The target was a putative quinol monooxygenase from Pseudonocardiaceae.

Target sequence: MLIIAGHVNLQPDQRDDYLAAFADLVRRARRAPGCLDVAVTADVLDPGRVYMYERWESWTHLSAWREVASAPDVDIEVTDADIAMWDAEGQRSPFDQAPPEPDAR

Starting minibinder sequence: GFKPLSREVQKQFGSGSQIYVFEKAAKVIRENAGKSTPVLRRMRSLLRQIEREARKLEASSDKEERREILRRIRKLFKELREAYLEWKREQ

Predicted starting complex, target first:
Amino acid sequence: MLIIAGHVNLQPDQRDDYLAAFADLVRRARRAPGCLDVAVTADVLDPGRVYMYERWESWTHLSAWREVASAPDVDIEVTDADIAMWDAEGQRSPFDQAPPEPDAR
Amino acid sequence: GFKPLSREVQKQFGSGSQIYVFEKAAKVIRENAGKSTPVLRRMRSLLRQIEREARKLEASSDKEERREILRRIRKLFKELREAYLEWKREQ
């Protein structure tokens, strides 16, 4: 399972246009095979920050999406970015009261 | 071969789909070095143009110049995706 997450910064007066430009891409991504979740959202505190989040079943699913994912045509420069990908080997409840045993795989 | 796209280009195209298509097209060109079909020539030309514009972006600090460079890069990425998908359909 793959997680892509992070943020970009841009001029605060351009954030709403930036978010609006991603609406169609998010709608299409959520229908793509193997997409578990996608979001592009405003930060509640920093008016120039947008958070991005994607969760995909596999590299094969993500790669197939990336081949057909037309990026939005937005004339807005990003001033900073911090986005990364994680390969998650497991998923568990955030309400678990103890970490798994090292050999419990 | 084609070099990895600069950190500045990666910053501006954060979804990664354009970067992914660039890397896939570059791989196609490497694996088909001895071939010269119309679509392969177009992909090679687009990859070279994107590399040149990426270097200009790295060297630019003028806001309006950067805006124009980014517009050209966006257009080139769209054209590259179209060429890559055409090549893939022919396989």

All structures, and all gains, losses and neutral effects described here, were computed rather than measured.

## Variant 1: R66A

The first swap examined was R66A, and predicted binding was greatly diminished by it. In helix 4 of the starting design, which served as the template, binder Arg66 formed a salt bridge with target Glu77. Alanine, short and uncharged, made no lasting contact, and binder Ser17 and Arg67 also lost packing against the target. The charge pair probably helped to position the wider interface.

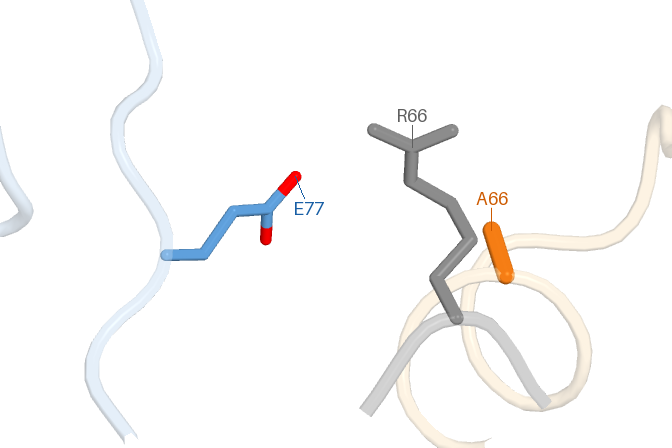
R66A is shown with target Glu77, the old side chain in gray, the new one in orange and the target in blue. Only one of the repeated predictions is pictured each time, with dashes for its possible hydrogen bonds; the discussion ignores those that don't recur across predictions.

## Variant 2: S17A

The S17A variant, modelled in complex with the target, was seemingly no different as a binder. Ser17, in binder helix 2, packed against target Arg66 and hydrogen-bonded to the backbone of target Ala69. Alanine kept the packing but lost the bond, suggesting that a small side chain could suffice without the hydroxyl.

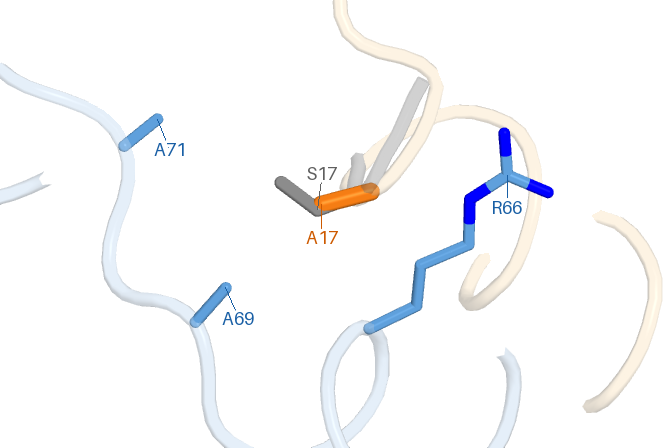
S17A is shown with target Arg66, Ala69 and Ala71.

## Variant 3: Q12R

With Q12R, the binder was predicted to grip the target far worse. Gln12, in binder helix 1, lay against target Val78 and hydrogen-bonded to its backbone. The arginine variant could not be placed reliably, so its contacts remained unknown. The longer, charged side chain may have been unable to reproduce the fit of the glutamine amide.

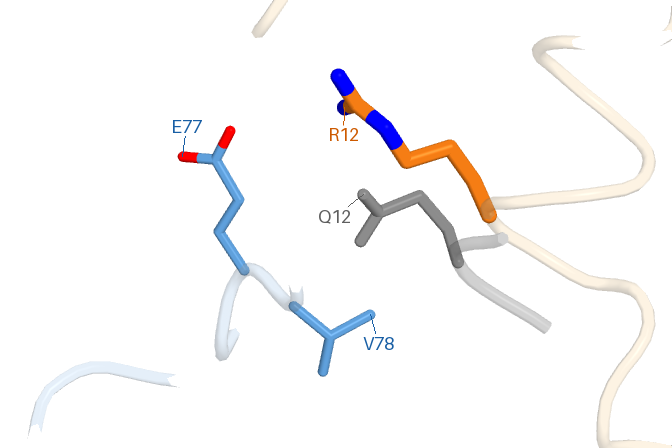
Q12R is shown with target Glu77 and Val78.

## Variant 4: R30E

Carrying R30E, the binder was expected to bind about as before. Neither arginine nor glutamate at this helix 2 position maintained contact with the target, which probably explained why reversing the charge mattered so little.

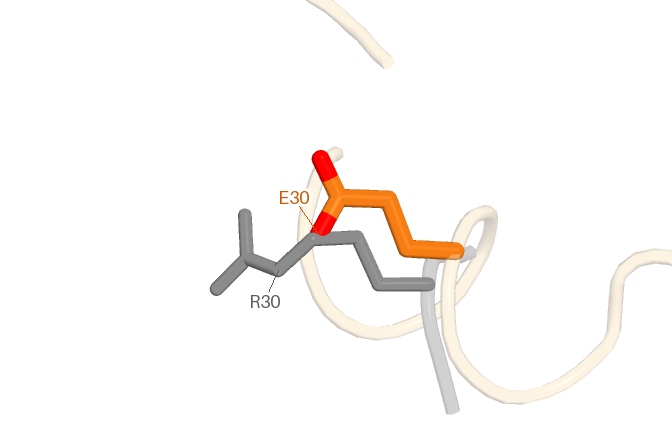
R30E is shown alone, with no target residue near enough to be drawn.

## Variant 5: K11F

K11F was examined next, and computed binding was diminished by it. Lys11, in binder helix 1, rested on the target strand residues Thr79, Asp80 and Ala81. Phenylalanine kept these contacts and reached target Val78 too, so the contacts alone did not explain the decline. A rigid aromatic ring may have suited this partly polar surface poorly.

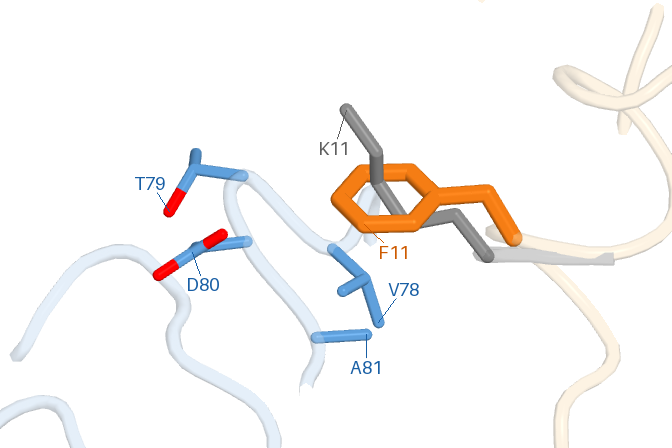
K11F is shown with target Val78, Thr79, Asp80 and Ala81.

## Variant 6: R66N

The modelled R66N variant was seemingly a weaker binder. Asparagine did not replace the salt bridge from binder Arg66 to target Glu77. Binder Arg67 also lost its salt bridge to target Asp75, while binder Gln18 and Leu70 lost packing. Polarity without length or positive charge was apparently insufficient.

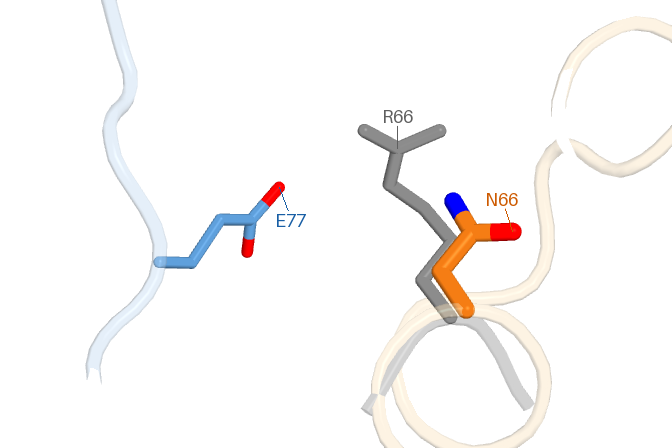
R66N is shown with target Glu77.

## Variant 7: Q18E

With Q18E, the binder was predicted to grip the target better. Gln18, in binder helix 2, had only packed against target Ala71. Glutamate packed against target Ser70 as well and hydrogen-bonded to the Ala71 backbone, plausibly because a carboxylate is a good acceptor for a backbone NH. Binder Gln12, Phe13 and Ser15 also gained contacts, with target Glu77, Ala71 and Arg66, respectively. This variant became the template.

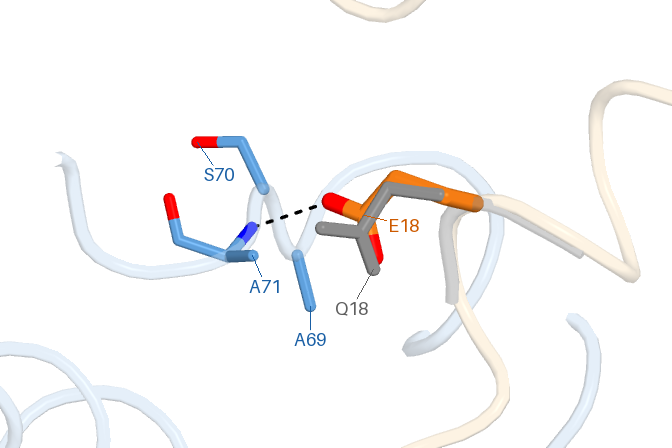
Q18E is shown with target Ala69, Ser70 and Ala71.

## Variant 8: Y84Q

Once Y84Q was added, the binder was expected to bind less readily. Tyr84, in binder helix 4, both packed against target Glu67 and hydrogen-bonded to it, whereas glutamine did neither. Binder Tyr20 and Lys24 formed new polar contacts with that glutamate, but binder Val21 and Arg81 stopped packing against it. Close enclosure of Glu67 therefore seemed to matter as well as polar pairing.

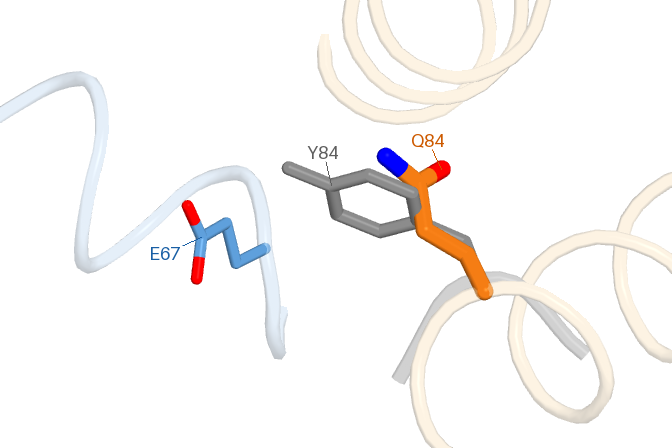
Y84Q is shown with target Glu67.

## Variant 9: S17Y

When S17Y was examined, predicted binding was sharply diminished. Binder Ser17 had fitted against target Arg66 and Ala69. Tyrosine extended further, to target Leu25, Trp65 and Ala71, and exchanged the hydrogen bond to the Ala69 backbone for one to Trp65. Meanwhile, binder Lys11, Gln12 and Phe13 each lost packing, suggesting that the ring was accommodated at the expense of its neighbours.

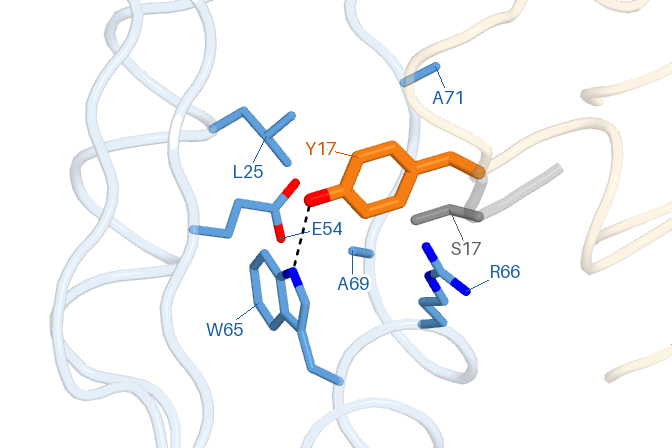
S17Y is shown with target Leu25, Glu54, Trp65, Arg66, Ala69 and Ala71.

## Variant 10: K11I

In the modelled complex, the K11I variant appeared to bind much like the template. Binder Lys11 had spanned target Val78 to Ala81, while isoleucine touched only Ala81. Binder Arg7 gained a salt bridge to target Asp80 and a hydrogen bond to the Ala81 backbone, perhaps offsetting this loss and the reduced packing of binder Gln12 and Phe13. Lysine itself thus seemed dispensable, and the template retained it unchanged.

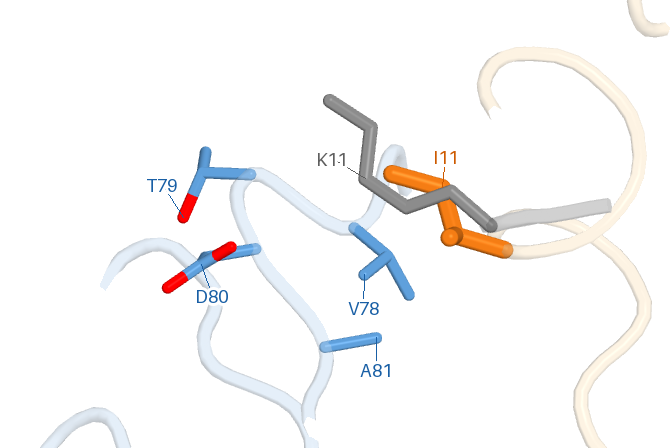
K11I is shown with target Val78, Thr79, Asp80 and Ala81.

## Variant 11: Q12L

With Q12L, the binder's computed grip on the target was far worse. Leucine packed against target Glu77 and Val78, as binder Gln12 had, but its side chain could not hydrogen-bond to the Val78 backbone. Binder Lys11 also lost packing. Together with Q12R, this suggested that the site needed a hydrogen-bonding group with glutamine's particular reach.

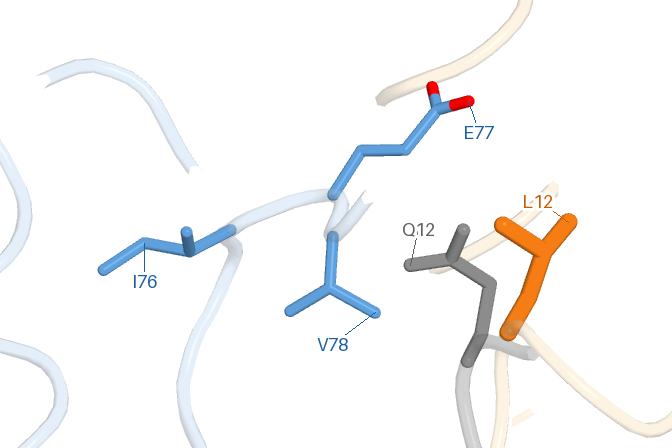
Q12L is shown with target Ile76, Glu77 and Val78.

## Variant 12: K24H

Bearing K24H, the binder was expected to bind about as readily as before. Lys24, in binder helix 2, only grazed target Glu67, and histidine made no persistent contact. Binder Tyr20 gained a hydrogen bond to Glu67 while binder Val21 lost its packing there. Position 24 appeared to be peripheral.

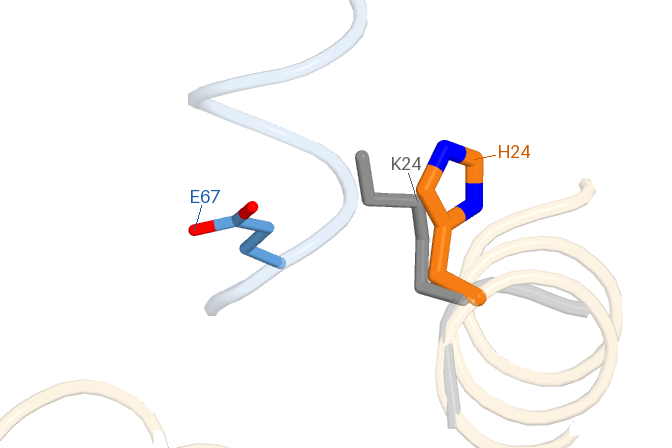
K24H is shown with target Glu67.

## Variant 13: S15P

S15P was then examined, and modelled binding was diminished by it. Ser15, in the loop between binder helices 1 and 2, hydrogen-bonded through its backbone to target Arg66. Proline preserved that bond and added packing against target Ile83, while binder Lys11, Gln12 and Phe13 lost contacts. Similar losses had been tolerated with K11I, so the cause was uncertain, although proline may have constrained the loop unfavourably.

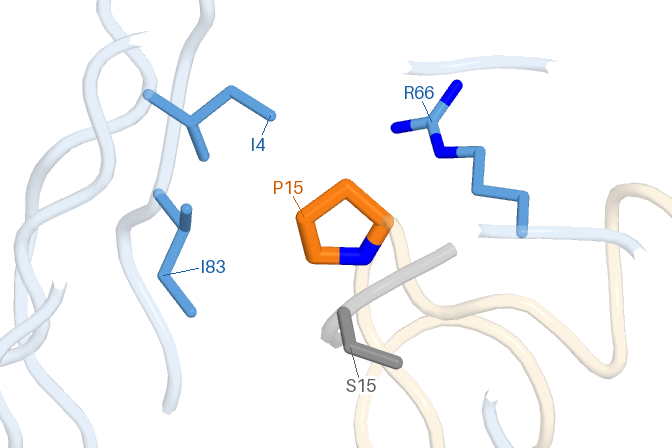
S15P is shown with target Ile4, Arg66 and Ile83, with the old binder laid onto the new pose.

## Variant 14: V21A

The V21A variant, as modelled, was seemingly a much weaker binder. Val21, in binder helix 2, packed against target Glu67, and alanine no longer did so. Hydrogen bonds were also lost from binder Ser17, Arg81 and Tyr84 to target Ala69, Arg66 and Glu67, respectively. The branched side chain probably supported this polar network by filling the space beside it.

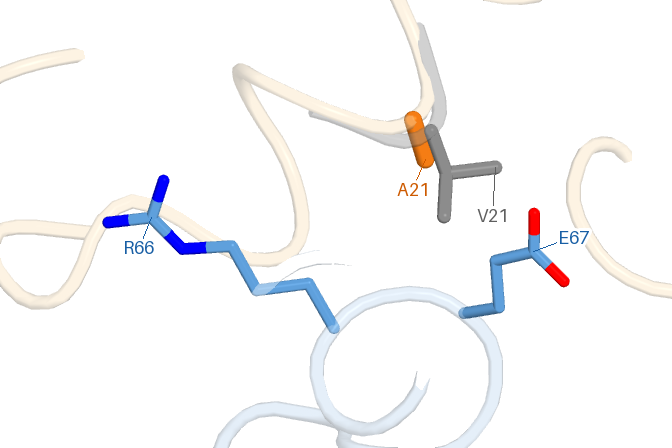
V21A is shown with target Arg66 and Glu67.

## Variant 15: Y20R

With Y20R, the binder was predicted to hold the target far less well. Tyr20, in binder helix 2, lay across Ser63, Arg66 and Glu67 of a target helix. Arginine packed against target Trp59 and Arg66 instead, and binder Gln12 and Phe13 lost contacts. Binder Lys24 engaged Ser63 and Glu67 without making up the difference. Loss of the broad ring and a positive charge beside target Arg66 may both have contributed.

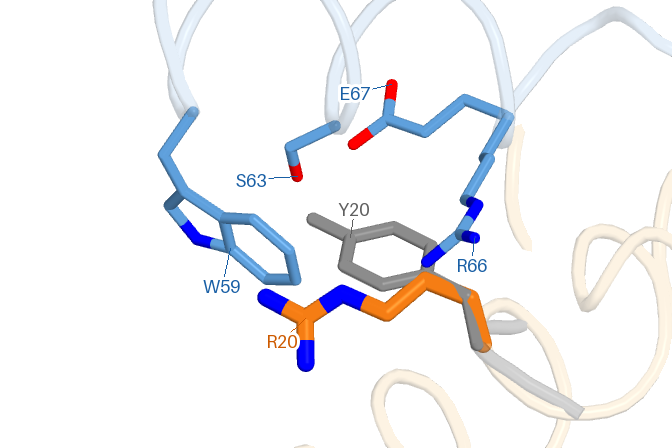
Y20R is shown with target Trp59, Ser63, Arg66 and Glu67.

## Variant 16: R66S

Given R66S, the binder was expected to bind less readily. Serine at binder position 66 lost the salt bridge to target Glu77, and binder Lys11 and Gln12 lost packing, although binder Ser17 and Arg74 gained hydrogen bonds to the target backbone. Alanine, asparagine and serine all lacked arginine's reach and charge, the likeliest reason for their shared decline.

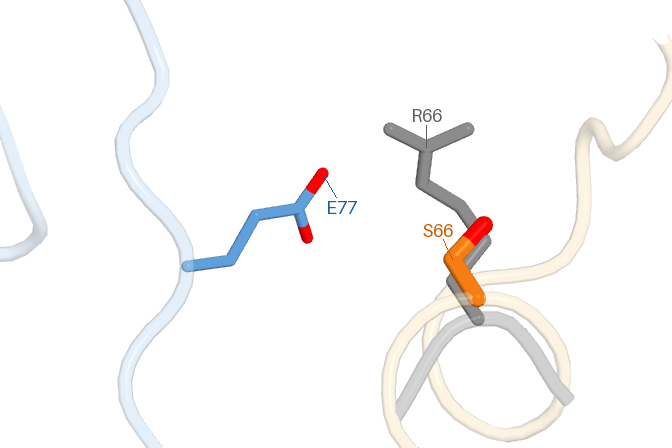
R66S is shown with target Glu77.

## Variant 17: G14P

On examination of G14P, predicted binding was enhanced. Gly14, in the binder loop after helix 1, had only brushed target Ile83. Proline packed against target Val8 and Met52, both hydrophobic strand residues. Binder Ser17 gained a hydrogen bond to the backbone of target Arg66, although binder Lys11 left target Asp80 and Ala81. The ring probably supplied useful nonpolar contact and may also have stiffened the loop. This variant, carrying Q18E/G14P, became the template.

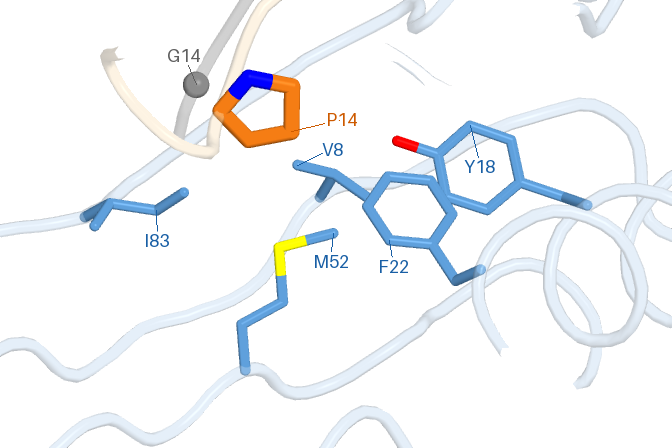
G14P is shown with target Val8, Tyr18, Phe22, Met52 and Ile83.

## Variant 18: S17Y

Modelled on the new template, the S17Y variant was seemingly a far weaker binder. Binder Ser17 had hydrogen-bonded to the backbone of target Arg66 and Ala69. Tyrosine bonded instead to the backbone of target Ser70 and Ala71, and its packing spread to Leu25 and Pro72. Binder Glu18 lost its own bond to Ala71, and binder Ser15 its bond to target Arg66. Again, the ring appeared to displace useful interactions.

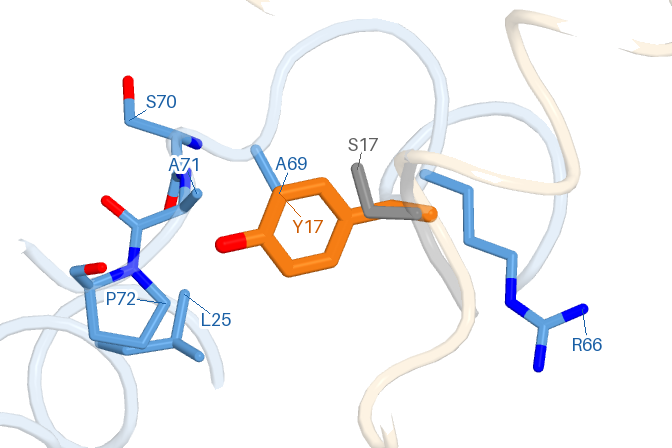
S17Y is shown with target Leu25, Arg66, Ala69, Ser70, Ala71 and Pro72.

## Preferences of the target

The best design overall was Q18E/G14P, which had a confidently modelled interface and was predicted to bind far better than the starting design.

Final sequence: GFKPLSREVQKQFPSGSEIYVFEKAAKVIRENAGKSTPVLRRMRSLLRQIEREARKLEASSDKEERREILRRIRKLFKELREAYLEWKREQ

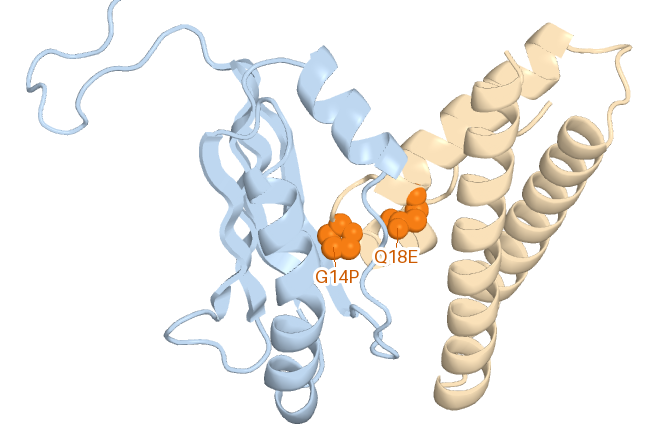
The final complex is shown with the target in pale blue, the binder in pale orange and the side chains changed by Q18E/G14P as orange spheres.

The predictions favoured a binder that met the target's acidic loop with long, basic side chains. Binder Arg66 paired with target Glu77, while binder Arg67, Arg71 and Arg74 paired with target Asp75, although only the first was tested by a swap. Around target Glu67, they favoured aromatic rings at binder positions 20 and 84 and the branched bulk of Val21, with binder Arg81 and Lys88 adding polar contacts.

Exposed target backbone was best served by glutamine at binder position 12, bonding to Val78, and glutamate at position 18, bonding to Ala71. Proline was favoured at position 14, where it reached target Val8 and Met52, and position 17 called for a small residue such as serine or alanine. Binder positions 24 and 30 tolerated the swaps tried, and position 11 accepted isoleucine.

The predictions argued against short, neutral residues at binder position 66, leucine or arginine at 12, arginine at 20, alanine at 21 and glutamine at 84. They also disfavoured phenylalanine at 11, proline at 15 and tyrosine at 17, even though each touched more of the target than the residue it replaced.